User: The target is a bacterial DUF721 domain-containing protein: MSQKGHGLAPLGHVLAGYLERSGLARKVEEASVVPAWPELVGPAIAAVTTPLRVADGVLVVAVRSSAWLMELRLMEGEILKRINAGRRSGRISRIRFVMGEG

The starting design is an 81-residue minibinder: PPGGPSPAQQVINAIYVDLVMDILREAGRRLRRQEGRDLRAEAERTGESDAEVRRKLQDFSDEMDRFAAELKRQREAKLAQ

Predicted starting complex, target first:
């Protein structure tokens, strides 16, 4: 049967399988860091930051406080450990903190 | 605790949904190309017309769009809780 995904199975299953085989599931796992950001960093940091995007293991975070900007850059390693704890896929390798509103 | 996400969390949730939808659109684009190749290869074996291949590919594309739209609604609904 050469029609493995066409008309014979729910397209949701085809899409899910494709996401795994193509590596796009890793990108979906990367994206999950975004809604988790406030819990990972706590309320003080969350109040002055906004996660903007993630691609290729790099999370970009807008920082609204210049006082926090250098502190957050120094904390990158610790934050990455929290992000990556328990991740089987979609690990984040770098956080780029930038001044901005988000 | 119920009451929905704060304004700040709403912004973060919207960013997340956009990221996921971008990934799904890329997957859909790749799958449409692959399905097109598969349908053309099968038509070579079966003698199906180009018109039938185009119709099958359009049906596939429509189903992909419906699935993506439903996933978006489900993600948005879940995050609104």
């Amino acid at each position: 049967m050469s029609q493995k995904g066409h008309g014979l199975a729910p397209l949701g299953h085809v899409l899910a399988g494709y996401l795994e085989r193509s590596g796009l599931a890793r990108k979906v796992e990367e994206a999950s860091v975004v809604p988790a950001w406030p819990e990972l960093v706590g309320p003080a940091i969350a109040a002055v930051t906004t996660p903007l995007r993630v691609a290729d293991g790099v999370l970009v975070v807008a920082v609204r406080s210049s006082a926090w900007l250098m502190e957050l850059r120094l904390m990158e390693g610790e934050i990455l450990k929290r992000i990556n704890a328990g991740r089987r896929s979609g690990r984040i390798s770098r956080i780029r903190f930038v001044m901005g509103e988000g | 605790p119920p009451g929905g996400p704060s304004p700040a969390q709403q912004v973060i949730n919207a960013i997340y949904v956009d990221l996921v939808m971008d990934i799904l659109r890329e997957a859909g684009r790749r799958l449409r190309r692959q399905e097109g190749r598969d349908l053309r290869a099968e038509a070579e074996r079966t003698g199906e017309s180009d018109a039938e291949v185009r119709r099958k590919l359009q049906d596939f594309s429509d189903e992909m769009d419906r699935f993506a739209a439903e996933l978006k609604r489900q993600r948005e609904a879940k995050l609104a809780q």

How does it sit?

Model: All structures and binding effects here are computed predictions, not measurements. The binder uses two helices. In the first, I12, I15 and Y16 gather around target V34, I23 meets target L24, K27 and V28, and A27, R30 and L31 surround target Y18. In the second, F60 and M64 rest on target L11, and F67 covers target G12 and L15. Each step mutates the running best, and only predicted improvements carry forward.

User: What does A68L do?

Model: Binder A68, in the second helix, has no consistent target contact. The mutation is predicted to boost binding and joins the running best. The leucine only grazes target L15, but binder L24 gains contact with target L19, and binder L31 with target V14, so the larger side chain may help its neighbours settle.

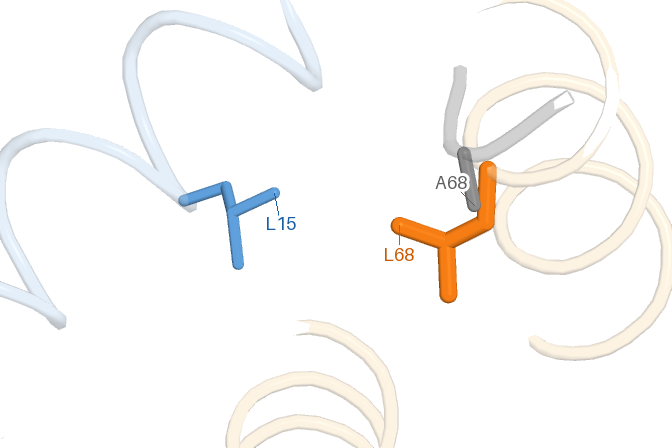
A68L is shown beside target L15, with the old side chain gray, the new one orange and target residues blue. The close-ups each come from a single predicted structure, whose polar contacts are dashed; the text follows the consensus of the predictions, so the two can differ.

User: What about I23V, against target L24, K27 and V28?

Model: Predicted binding is about the same. Valine reaches the same partners, suggesting that a slightly smaller branched hydrophobe suffices.

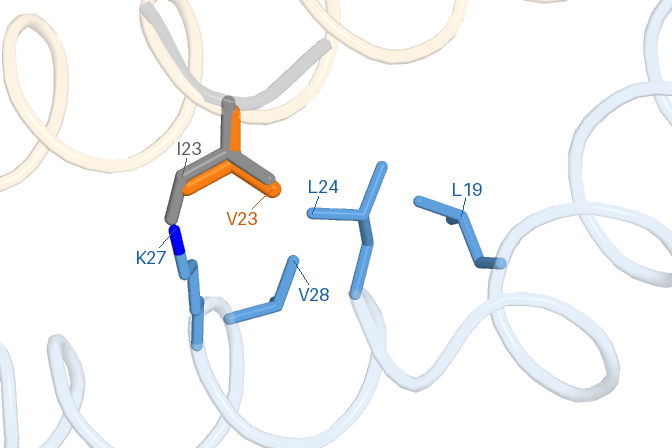
I23V is shown with target L19, L24, K27 and V28.

User: And E63D in the second helix?

Model: In the running best, E63 leans on target L11. Shortening it is expected to leave affinity similar. Aspartate instead contacts target H6 and hydrogen-bonds to its backbone, perhaps trading one interaction for another of similar worth.

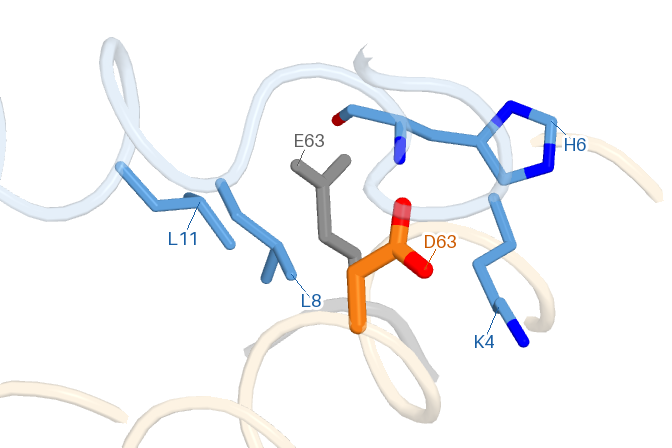
E63D appears with target K4, H6, L8 and L11.

User: What happens with L24P?

Model: Binder L24, in the first helix, rests against target L19. Proline is predicted to impair binding severely, and no reliable bound arrangement emerges. Lacking the backbone hydrogen that a helix needs, proline probably distorts this stretch of the interface.

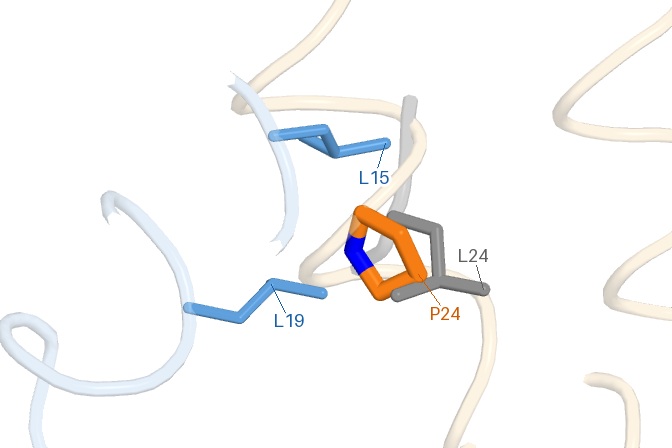
L24P is drawn near target L15 and L19.

User: How does L31F fare?

Model: Binder L31 nestles among target V14, L15 and Y18. The mutation is expected to reduce affinity sharply. Phenylalanine keeps V14 and Y18 but loses L15, suggesting that a flat, bulky ring fits this hydrophobic patch less well than a branched chain.

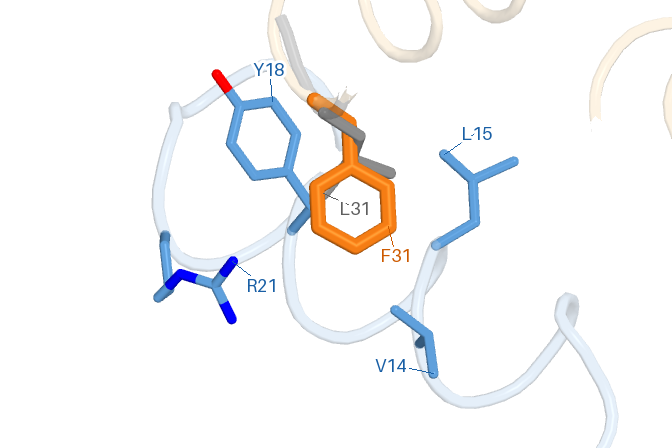
L31F is shown with target V14, L15, Y18 and R21.

User: What about reversing a charge with R30D?

Model: Binder R30 lies against target Y18 and L24. Predicted affinity hardly moves. Aspartate loses target L24 but stays on Y18 and adds a hydrogen bond to it, so positive charge seems dispensable here.

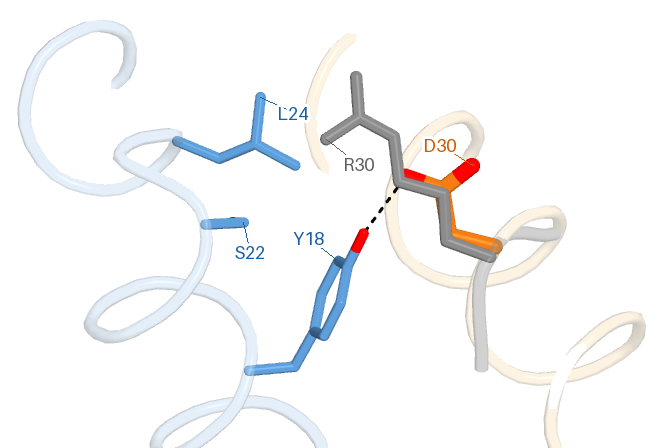
R30D appears beside target Y18, S22 and L24.

User: And E63P, replacing the glutamate on target L11?

Model: This is predicted to diminish binding greatly. Proline has no lasting target contact, and the interface shifts: binder Y16, R30 and L31 lose target V34, Y18 and V14, respectively. Binder E26 now meets target L24, while binder R30 contacts target S22 and hydrogen-bonds to its backbone. Since aspartate is tolerated here, a disrupted helix is the likely cause.

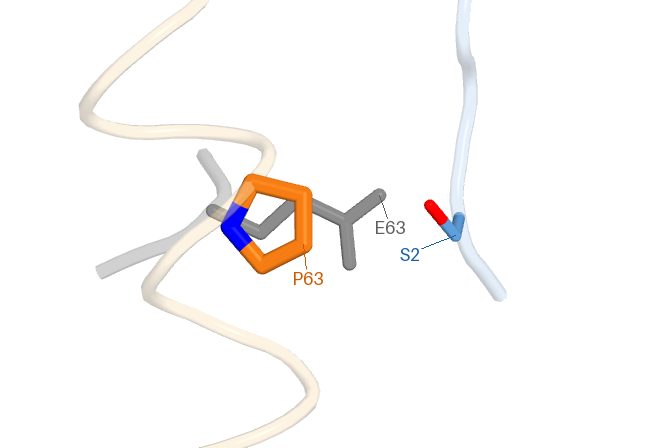
E63P is shown with target S2, with the old binder overlaid on the new pose.

User: What does F67L do?

Model: Binder F67 spans target L11, G12 and L15 in the running best. Leucine is expected to enhance affinity, and it carries forward alongside A68L. It touches the same residues, so the contacts alone do not explain the gain. It may sit more comfortably against the target helix, where glycine leaves a shallow hollow.

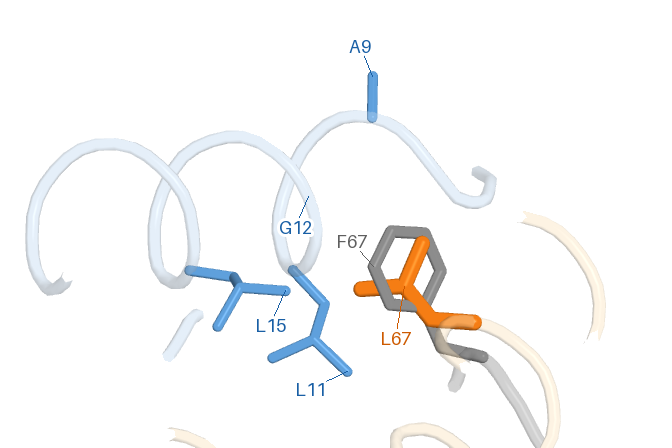
F67L is drawn with target A9, L11, G12 and L15.

User: How about L24F, where the binder meets target L19?

Model: Modelled binding stays level. Phenylalanine keeps that contact, suggesting room for a larger hydrophobe provided the helix is preserved.

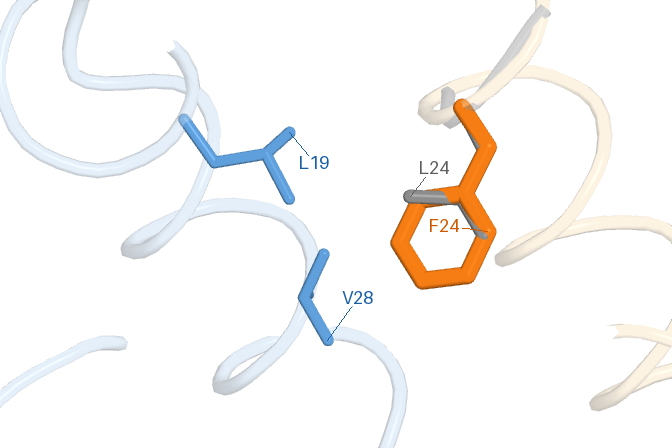
L24F appears with target L19 and V28.

User: What comes of E35N?

Model: Binder E35, late in the first helix, only brushes target M1. The mutation is predicted to impair binding severely, leaving no dependable placement for the binder. Such a faint contact does not explain the loss. Asparagine favors helices less than glutamate does, so the binder's own fold may suffer.

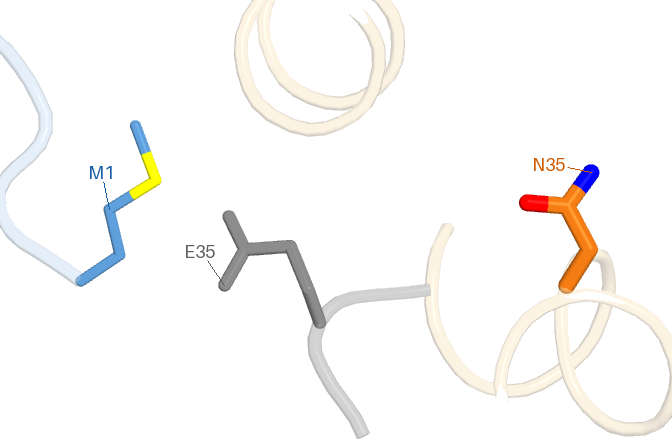
E35N is shown near target M1, with the variant superimposed on the earlier design's pose.

User: And L19Q?

Model: Binder L19 rests on R53 in a target strand. Little change in affinity is expected. Glutamine contacts target A31 and hydrogen-bonds to the backbone of target V54, which may offset the lost packing.

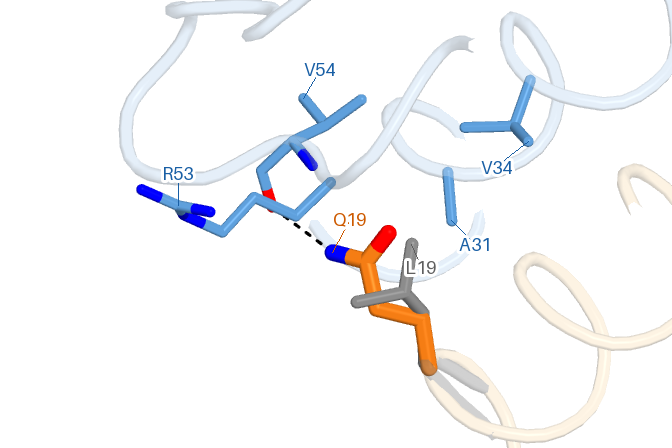
L19Q is drawn with target A31, V34, R53 and V54.

User: What does E70N do in the second helix?

Model: Binder E70 just reaches target L8. Predicted binding is essentially unchanged. Asparagine makes similarly faint contact, consistent with a position at the rim of the interface.

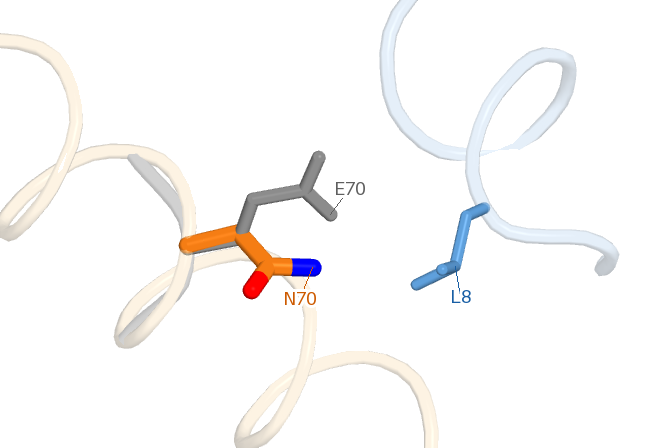
E70N appears beside target L8.

User: And E70T, at that same glancing contact with target L8?

Model: Expected affinity again holds steady. Threonine has no persistent target partner, which suggests that this contact contributes little.

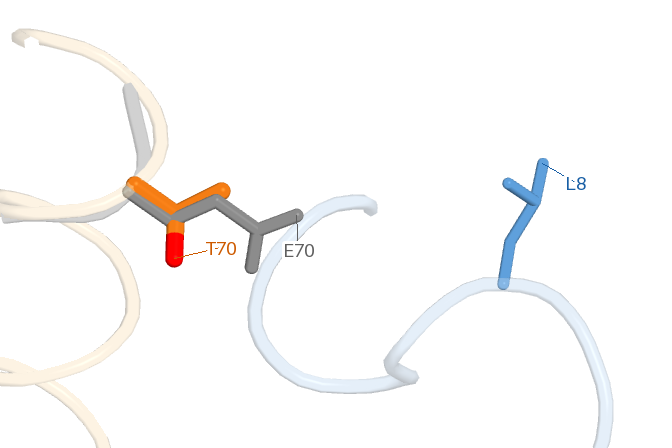
E70T is shown beside target L8.

User: How does V20Y fare?

Model: Binder V20, in the first helix, skims target A31. The variant is predicted to bind about as well as the running best. Tyrosine settles against target V28, so the ring apparently finds space without bringing a net benefit.

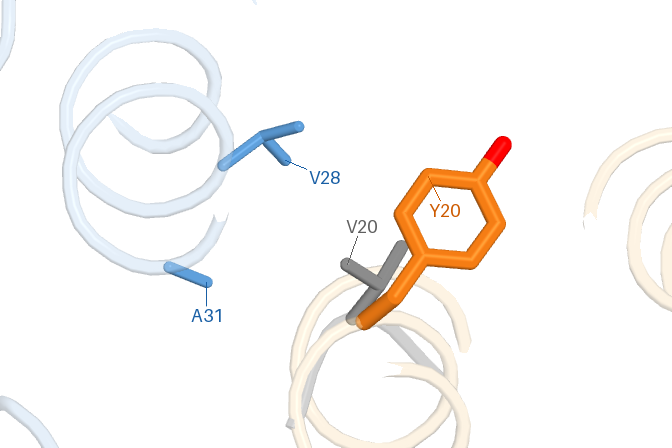
V20Y is drawn with target V28 and A31.

User: What about L67Q?

Model: Binder L67 covers target L11, G12 and L15. Glutamine is predicted to diminish binding. It loses L15 and only grazes target A9, L11 and G12, probably because a polar amide is a poor match for this nonpolar surface.

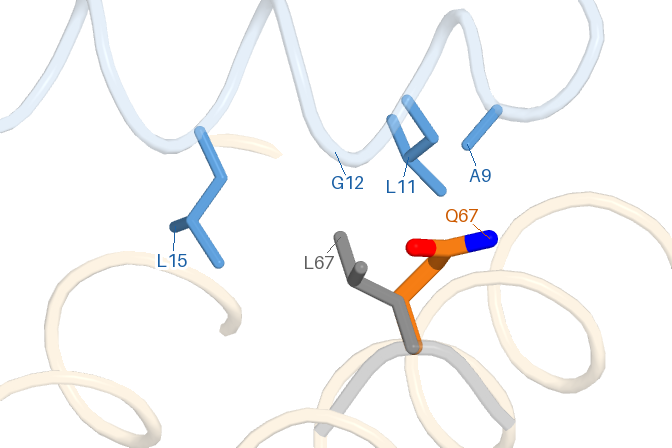
L67Q appears with target A9, L11, G12 and L15.

User: What happens with F60L?

Model: Binder F60 presses against target L11. This step is expected to reduce affinity greatly. Leucine makes only light contact with target L11 and V14, so this position, unlike binder position 67, seems to need the ring's reach and surface.

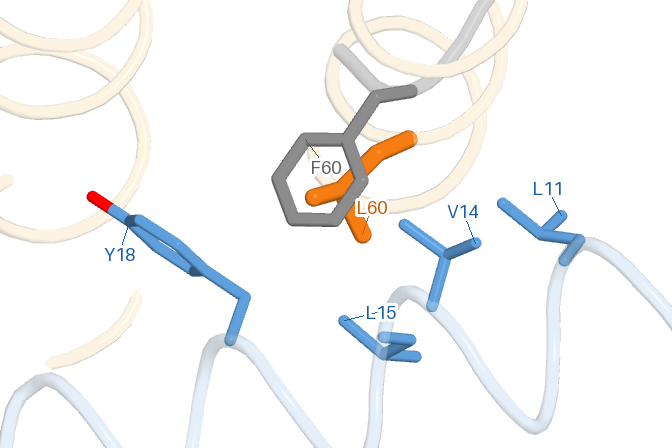
F60L is shown with target L11, V14, L15 and Y18, with the old binder overlaid on the new pose.

User: And L71M?

Model: Binder L71, in the second helix, lightly touches target L15. Predicted binding remains comparable. Flexible methionine lies more fully against L15, but extra packing at this edge apparently adds little.

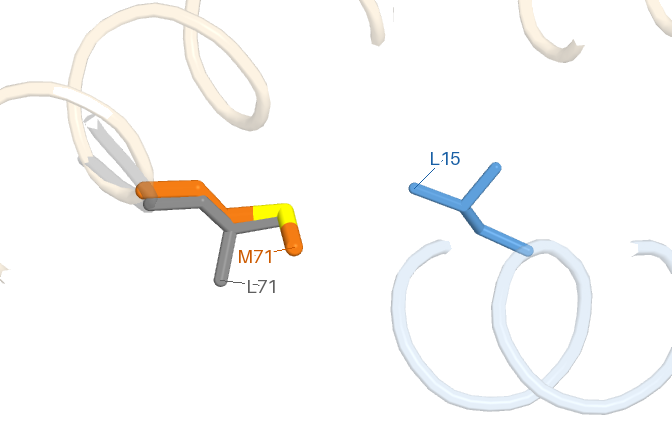
L71M is drawn next to target L15.

User: How about L67R, replacing the leucine on target L11, G12 and L15?

Model: Arginine is predicted to impair binding. It keeps target G12 but loses both leucines. As with glutamine, the likely problem is a polar group, here charged, on a hydrophobic patch.

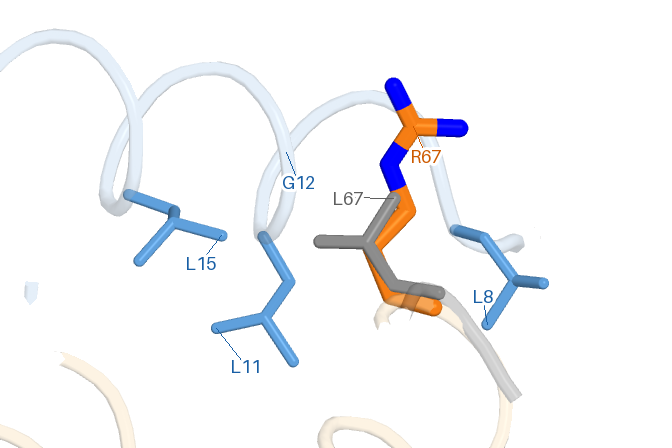
L67R appears with target L8, L11, G12 and L15.

User: What does A27W do?

Model: Binder A27, in the first helix, sits against target Y18. Tryptophan is expected to reduce affinity drastically, and no trustworthy complex is predicted. The helices probably approach too closely here to admit such a large ring.

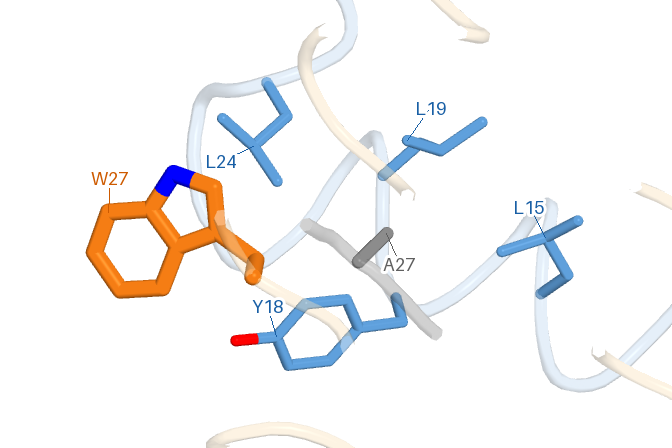
A27W is shown with target L15, Y18, L19 and L24, with the variant superimposed on the earlier design's pose.

User: Which design comes out best overall?

Model: It is A68L+F67L: PPGGPSPAQQVINAIYVDLVMDILREAGRRLRRQEGRDLRAEAERTGESDAEVRRKLQDFSDEMDRLLAELKRQREAKLAQ

Together, these mutations are predicted to improve binding greatly over the start, and the interface is modelled with confidence. It runs from binder Q9, hydrogen-bonded to the backbone of target P35, to the second helix's cluster around target L11.

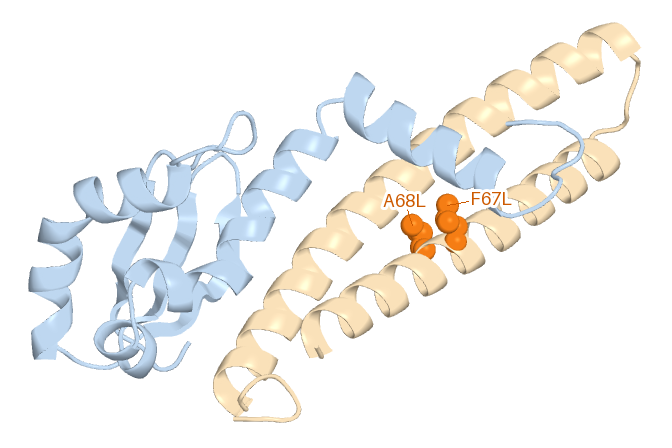
The whole final complex has the target in pale blue, the binder in pale orange and the A68L+F67L side chains as orange spheres.

User: So what does this target want from a binder?

Model: The predictions favor two intact helices presenting a well-fitted hydrophobic face. Binder I12, I15 and Y16 cover the area around target V34, though no step tests them. Near target Y18, the binder does better with small alanine at 27 and leucine at 31. Along target L11 to L15, the favored set is phenylalanine at 60 and leucines at 67 and 68, beside the untested M64. Binder positions 19, 20, 23, 24, 30, 63, 70 and 71 accept some substitutions without predicted gain.

The predictions argue against proline at binder positions 24 and 63, bulky rings at 27 and 31, a smaller side chain at 60, polar or charged residues at 67, and asparagine at 35.